The target was the HTH-type transcriptional repressor CarH from Myxococcus xanthus: MAERTYRINIAAELAGVRVELIRAWERRYGVLTPRRTPAGYRAYTDRDVAVLKQLKRLTDEGVAISEAAKLLPQLMEGLEAEVAGRGASQDARPHAETWRESMLAATQAYDQPRVSDVLDEVLAALPPLKAFDEVLAPLLCDVGERWESGTLTVAQEHLVSQMVRARLVSLLHAAPLGRHRHGVLACFPEEEHEMGLLGAALRLRHLGVRVTLLGQRVPAEDLGRAVLALRPDFVGLSTVASRSAEDFEDTLTRLRQALPRGLPVWVGGAAARSHQAVCERLAVHVFQGEEDWDRLAGT

The starting binder was a 121-residue nanobody: EVQLVESGGGVVQPGGSLRLSCAASGFTFSSYAMSWVRQAPGKGPEWVSAISGSGGSTYYADSVKGRFTISRDNSKNTLYLQMNSLRPEDTALYYCARDKYSWYRGGMDVSSQGTLVTVSS

Predicted starting complex, target first:
């Protein structure tokens, strides 16, 4: 497994730097040495994106790229030291944890304006996928756990989940439409957890994939009809609810039978991981990690 | 730099127990779910178990439910896997992975080198 990585196009969007400029900087100044994925594509890390942002800032301020490249190692060390020092003097915990704690406390108090303010701060400070991965999704998980244990009420859970959903829908609408490959996304029948599907859609869109999001409560027969009309490159299915192996197999069998045999079908979520052998027998791929996104995106 | 270092592997007889540990550094441990993955000789990787960032939710592959228990101590940045009632088919290289456990968050992205667990009489 490897650190989260981005294709050059996505890295360019995140850093605000054109693709051809990134390549020129790599070649001429050696400021980045992105590794290659198993598929052979350049893989840019979050640190690589941060480097690109610093080079962009310096060059926008009129610093020659050759001089910016010389300054970069110490600047990156200084930023890391400043963050560490600030954390030690105020709060040693990372910003993501602080934001989540603030939103949780505001949620407990039914303080909708405060939750909104913190969400806006997060989305202003972080790229969309990082905000989702490090702040929003962990918050929703923690809130869900606390609701199940009884330490949060239904009303508190709904307050924060609805506000986060609204932000995710906005991020999805603002994401690139995708010009490459086409995926159809749906939940398992009777699955009610749409938030995971929205997150997957957002991630695929940032990888350049066109996404048709069918959401929840789509019967297998209707999914099959949609797939025949849309002719996508793959189907992605989401399931997070715990299921017996028998129920999972029955449901997945109906879904697989409704779909063309040659069409790649991927399933994500905890239930899929729990029932890996069933998925393999039915020729359905189980989503595990970052390398699988590359396969889905065709890169 | 994100680092994950595991320990606790070894040789044990069928029916025995082992406890694996995984020390994490270089990232906010509590922000990420963590997983255990195993790879038996000549086979592909098999996901074993995951635990949410808070530790409030745990998940297990069917093959290990009831025998393995995942846990974490966020104050020590350490992940654990308690393996009981071990069987010969549990023989594998075991490694931990930083995980967003949900496919919509990107899934597993960084893993440790692995520690060998051998179950034989």
């Amino acid at each position: 497994m490897a650190e989260r990585t981005y294709r050059i196009n996505i890295a360019a969007e995140l850093a605000g730097v054109r693709v051809e400029l990134i390549r020129a900087w790599e070649r001429r100044y050696g400021v980045l040495t992105p590794r290659r994925t198993p598929a052979g594509y350049r893989a840019y890390t979050d640190r690589d994106v941060a480097v690109l942002k610093q080079l962009k800032r310096l060059t926008d301020e009129g610093v020659a790229i050759s001089e910016a490249a010389k300054l970069l190692p110490q600047l990156m060390e200084g930023l890391e030291a400043e963050v560490a020092g600030r954390g030690a003097s105020q709060d040693a915990r990372p910003h993501a944890e602080t934001w989540r704690e603030s939103m949780l406390a505001a949620t407990q108090a039914y303080d909708q304006p405060r939750v909104s303010d913190v969400l806006d701060e997060v989305l202003a400070a972080l790229p969309p996928l990082k905000a989702f991965d490090e702040v929003l999704a962990p918050l929703l998980c923690d809130v869900g756990e606390r609701w199940e244990s009884g330490t949060l009420t239904v009303a508190q859970e709904h307050l924060v989940s609805q506000m986060v959903r609204a932000r995710l829908v906005s991020l999805l609408h603002a994401a690139p439409l995708g010009r490459h490959r086409h995926g159809v996304l749906a939940c398992f029948p009777e699955e009610e957890h749409e938030m995971g599907l929205l997150g997957a859609a957002l991630r695929l869109r940032h990888l350049g994939v066109r996404v048709t999001l069918l959401g929840q409560r789509v019967p297998a027969e209707d999914l099959g009809r949609a797939v025949l009309a849309l002719r996508p490159d793959f189907v992605g299915l989401s399931t997070v609810a715990s299921r017996s192996a028998e129920d999972f197999e029955d449901t997945l069998t109906r879904l697989r039978q409704a779909l063309p045999r040659g069409l790649p079908v991927w399933v994500g979520g905890a239930a899929a991981r729990s029932h890996q052998a069933v998925c393999e027998r039915l020729a359905v791929h189980v989503f595990q990690g970052e390398e699988d996104w590359d396969r889905l995106a065709g890169t | 730099e994100v680092q994950l270092v595991e320990s606790g592997g070894g040789v044990v007889q069928p029916g025995g127990s082992l406890r694996l540990s995984c020390a994490a550094s270089g990232f906010t441990f509590s922000s990420y779910a963590m997983s255990w993955v195993r790879q038996a000789p000549g086979k592909g990787p098999e996901w074993v178990s995951a635990i949410s960032g808070s530790g409030g939710s745990t998940y297990y592959a069917d093959s290990v439910k009831g025998r393995f228990t995942i846990s974490r101590d966020n104050s020590k940045n350490t992940l654990y896997l308690q393996m009981n009632s071990l069987r010969p088919e549990d023989t594998a290289l075991y490694y931990c992975a930083r995980d967003k456990y949900s496919w919509y968050r990107g899934g597993m992205d960084v893993s440790s080198q692995g520690t060998l667990v051998t179950v034989s009489s």

The site was largely helical. Binder Trp103 and Tyr104 lay against a mostly nonpolar patch around target Ala200. Elsewhere, binder Asp99 paired with target Arg273, binder Lys100 paired with target Asp133 and Glu290, and binder serines hydrogen-bonded to target Glu145. Numbering is sequential along each chain and follows no antibody scheme. All structures and changes in binding were computed rather than measured.

Relative to the starting design, Ala50 to Asp did not alter the predicted association with the target. Alanine had made no stable contact, whereas aspartate formed a salt bridge with target Arg273. The binder also shifted, and its Asp62 lost a hydrogen bond to target His275, which may have offset the gain. The substitution was not kept.

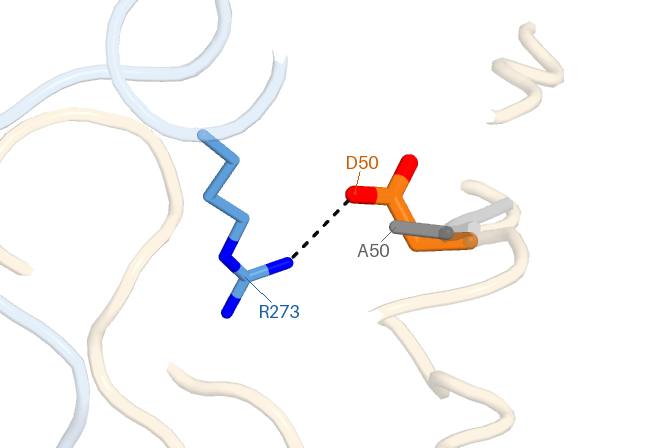
Ala50 to Asp beside target Arg273, with the old side chain gray, the new one orange and target residues blue. These views use one predicted model apiece and draw its polar contacts as dashes; a bond that most other predictions lack is treated as absent in the text.

Glu1 to Gln, Ser35 to Ala and Ser102 to Gln together drew a prediction of no difference. Unlike serine, Gln102 hydrogen-bonded to target Asp133, Glu290 and Trp293, but binder Trp103 and Tyr104 lost some packing as the pose moved. Position 35 gave up a marginal contact with target Arg273, and position 1 made none. The starting design remained the running best.

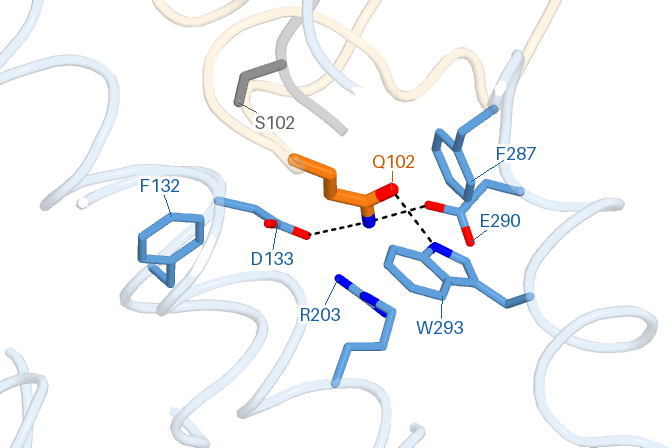
Ser102 to Gln among target Asp133, Arg203, Glu290 and Trp293, with the old binder superposed on the new pose.

For the design with Trp47 to Tyr, Arg87 to Lys and Ser102 to Tyr, modelled binding was on par with the running best. Tyr47 kept tryptophan's contacts and added target Ser274, Tyr102 hydrogen-bonded to target Asp133 and Arg203, and Lys87 was unengaged. Binder Tyr104 again lost packing in a shifted pose, possibly cancelling these additions. None was carried forward.

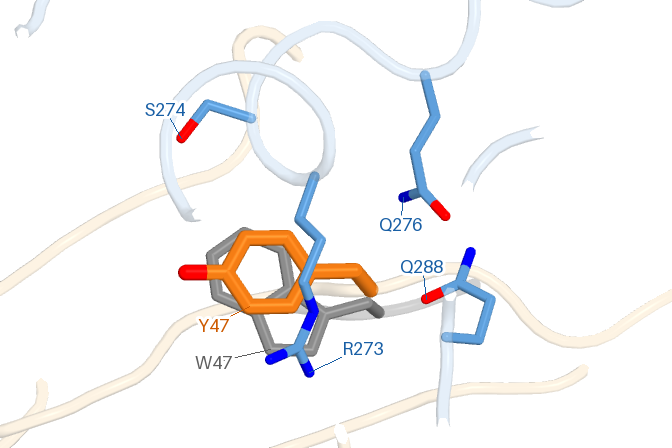
Trp47 to Tyr with target Arg273, Ser274, Gln276 and Gln288.

Predicted binding under Asp109 to Lys was impaired. Aspartate had rested against target Glu290 despite their like charges, but lysine only grazed it and formed no salt bridge. Lost packing, here and at binder Trp103 and Tyr104, may have outweighed any relief of repulsion. Asp109 stayed.

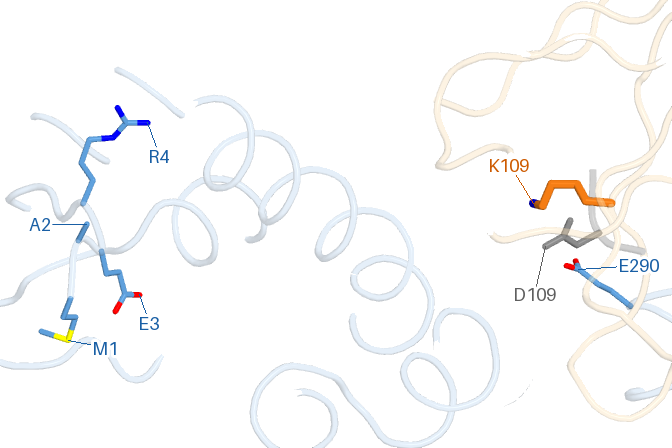
Asp109 to Lys with target Glu290 and Met1 to Arg4.

With Ala50 to Ser, computed affinity was slightly lowered relative to the running best. Serine added a hydrogen bond to target Arg273, but binder Arg105 lost its bond to the backbone of target Asp133 and its packing against target Pro138, perhaps the greater cost. The design was set aside.

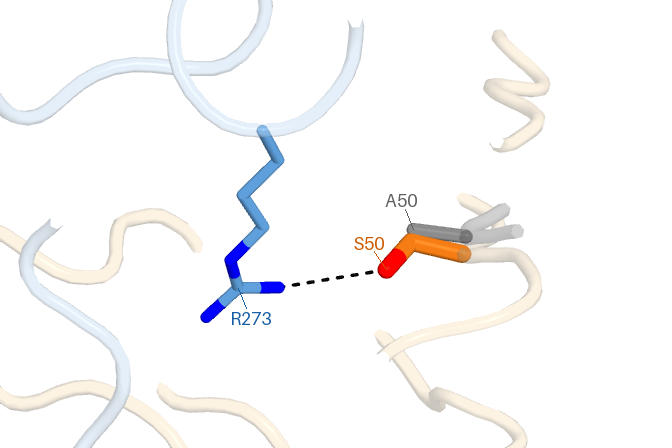
Ala50 to Ser beside target Arg273.

Together, Glu1 to Gln, Trp47 to Tyr, Ala61 to Ser and Ser102 to Tyr strengthened the predicted association, and this design became the running best. In a shifted pose, Tyr102 lay against target Arg203, Phe287 and Trp293 and hydrogen-bonded to target Glu290. A ring tipped with a hydroxyl plausibly suited this aromatic and charged surface, which serine had not engaged. Tyr47 again added target Ser274, while Ser61 was marginal and Gln1 made no contact. Both tyrosines had appeared earlier without benefit, so no single substitution could be credited.

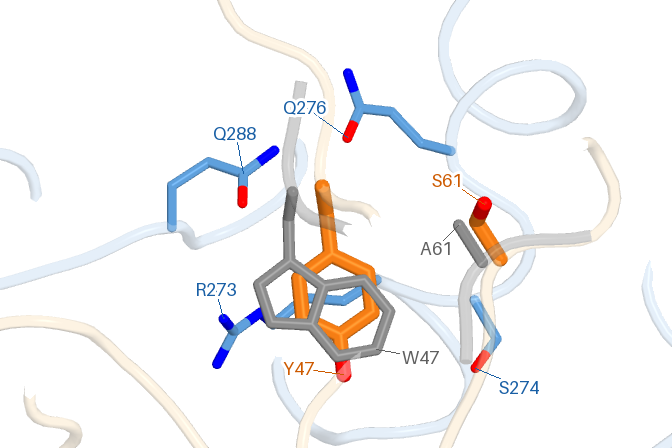
Trp47 to Tyr and Ala61 to Ser with target Arg273, Ser274, Gln276 and Gln288.

For Ser31 to Asn, Ser49 to Ala and Ser54 to Lys, the computed verdict was no difference. Asn31 preserved serine's hydrogen bond to target Arg100, and position 49 stayed out of contact. Lys54 exchanged a hydrogen bond to target Glu145 for glancing contact with it and target Asp142. The running best was unchanged.

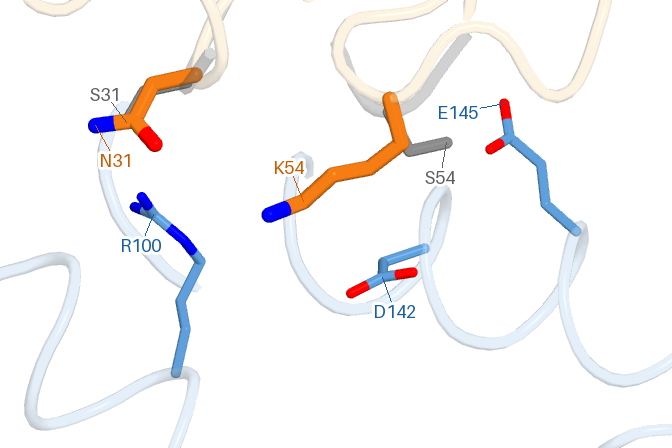
Ser31 to Asn and Ser54 to Lys with target Arg100, Asp142 and Glu145.

The design carrying Ser31 to Asn, Ser54 to Lys and Gly55 to Ser was predicted to bind about as well as the running best. Positions 31 and 54 traded hydrogen bonds for packing, Asn31 against target Glu97 and Arg100, and Lys54 against target Asp142. Ser55 supplied a hydrogen bond to target Glu145 that glycine had lacked, possibly compensating. These substitutions were not retained.

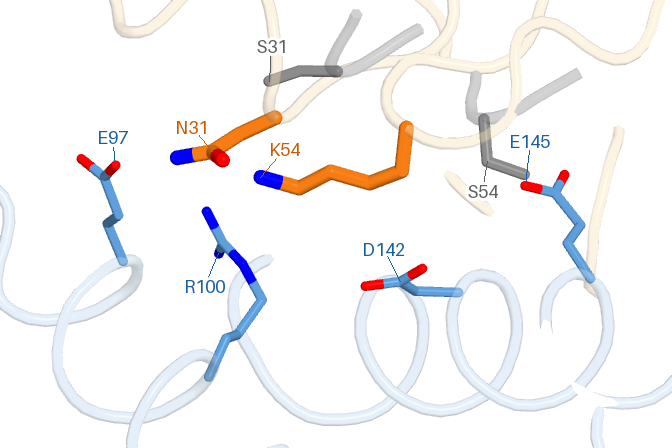
Ser31 to Asn and Ser54 to Lys with target Glu97, Arg100, Asp142 and Glu145.

Under Val2 to Leu, Thr28 to Asp, Ala50 to Asp and Arg87 to Lys, modelled binding was improved, giving a new running best. Thr28 had leaned on target Arg93; Asp28 instead met target Pro94 and formed a salt bridge with target Arg100, although near the like charge of target Glu97. Asp50 paired with target Arg273, while Leu2 and Lys87 made no stable contact. Charge pairing was a plausible cause, but Asp50 alone had been neutral in the starting design and Asp28 was not tested separately.

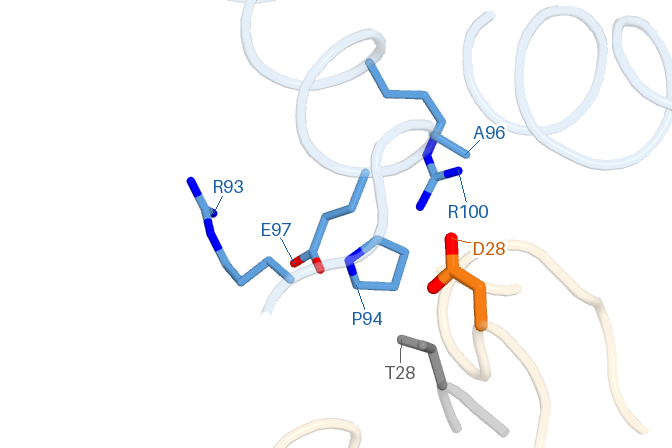
Thr28 to Asp with target Arg93, Pro94, Glu97 and Arg100.

With Pro45 to Leu, predicted affinity fell far below that of the running best. Both residues only skimmed target Gln276, and leucine also brushed target Gln288. Distant contacts rearranged, with binder Ser30 losing its hydrogen bond to target Arg100, but the contacts did not explain so large a drop. The design was discarded.

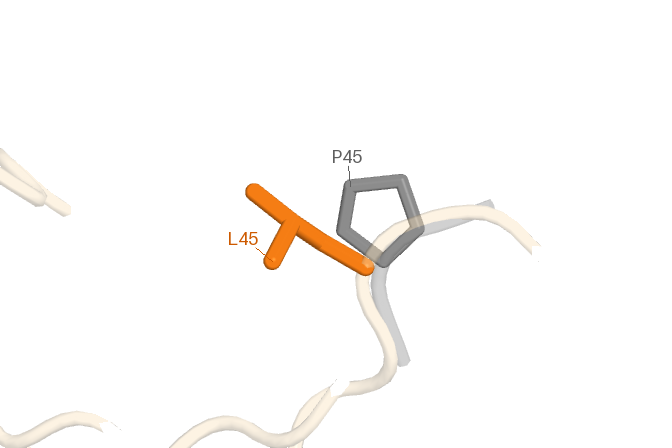
Pro45 to Leu, with no target residue near enough to draw.

Leu116 to Gln left the computed association essentially unaltered. Neither side chain engaged the target, consistent with a framework position that tolerated a polar replacement. The running best kept leucine.

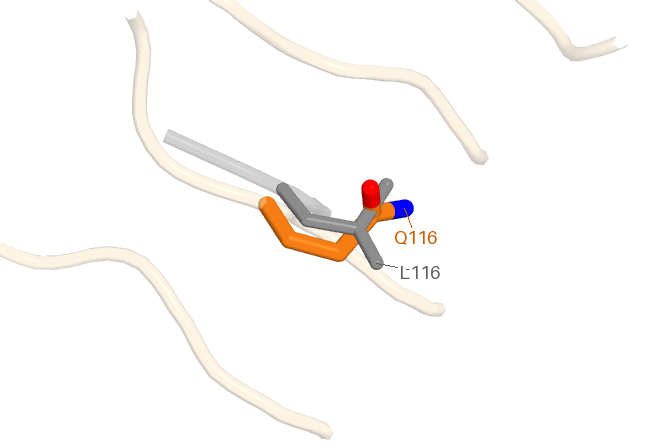
Leu116 to Gln, with no target residue within drawing range.

Ser31 to Asn with Ser57 to Lys was predicted to make no difference. Asn31 kept the hydrogen bonds to target Arg100 and Glu134. Lys57 gained a salt bridge with target Glu148 but surrendered serine's hydrogen bonds to target Glu145, apparently an even exchange. Neither was adopted.

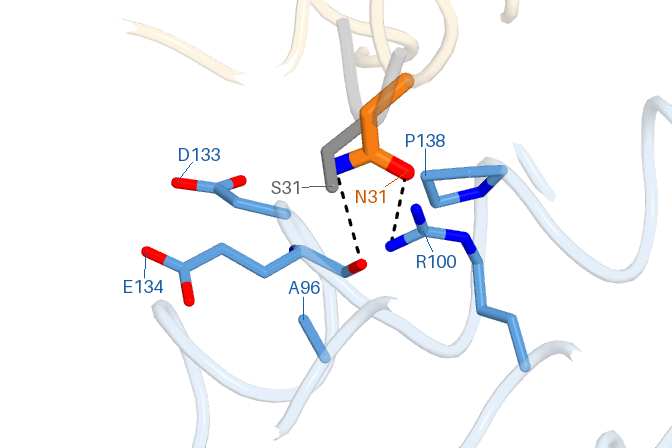
Ser31 to Asn with target Arg100, Asp133, Glu134 and Pro138.

For the Leu93 to Met design, modelled binding was weaker than that of the running best. Neither residue contacted the target. Binder Asp28, Ser30 and Ser31 changed or lost partners, suggesting an indirect effect whose cause was unclear. Leu93 stayed.

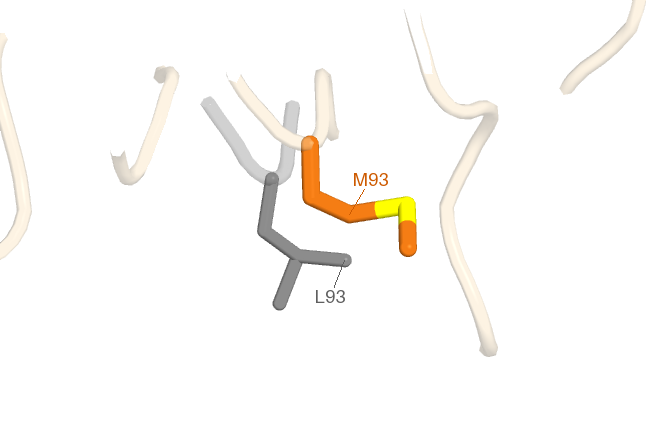
Leu93 to Met, with no target residue close enough to show.

Under Pro45 to Leu, Ser54 to Lys and Ser111 to Lys, predicted binding was slightly improved, and all three were kept. The backbones of binder Leu45 and Tyr47 now hydrogen-bonded to target Gln276. Lys54 left target Glu145 to rest against target Asp142, while the backbone of binder Gly56 picked up Glu145. Position 111 remained out of contact. Leu45 alone had been strongly unfavorable and Lys54 had appeared only in neutral designs, so the gain probably depended on the combination.

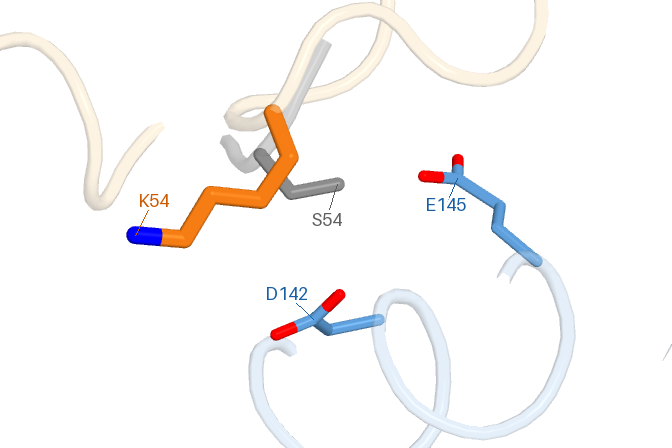
Ser54 to Lys with target Asp142 and Glu145.

This last design was the overall best, with predicted binding far better than that of the start: QLQLVESGGGVVQPGGSLRLSCAASGFDFSSYAMSWVRQAPGKGLEYVSDISGKGGSTYYSDSVKGRFTISRDNSKNTLYLQMNSLKPEDTALYYCARDKYYWYRGGMDVKSQGTLVTVSS

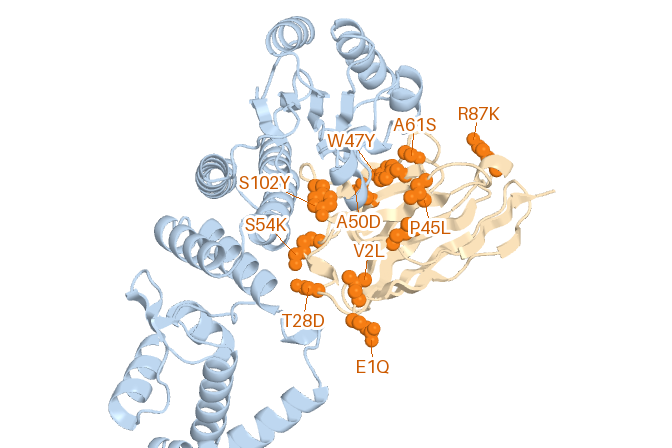
The final complex, with the target pale blue, the binder pale orange and side chains that differ from the start as orange spheres.

Overall, the predictions favored an aromatic binder loop at positions 101 to 104. Tyr101 covered target Ala137 and Pro138, Tyr102 and Trp103 shared target Phe287 and Trp293, and Tyr104 met target Leu140, Cys141 and Val240. Around it, they favored acidic side chains at binder positions 50 and 99 facing target Arg273, and small hydrogen-bonding residues at 52 and 57 facing target Glu145, although lysine was tolerated at 57. Serine or asparagine at 31 served target Arg100. An aromatic residue at 47 and backbone bonds from 45, 47, 60, 62 and 108 held the target around Ser274, Gln276, Gln288 and Glu290.

As single substitutions, the predictions disfavored binder Lys109, Met93, Leu45 most sharply, and Ser50 slightly. An added hydrogen bond or salt bridge did not by itself secure a predicted gain; every gain came from combined substitutions.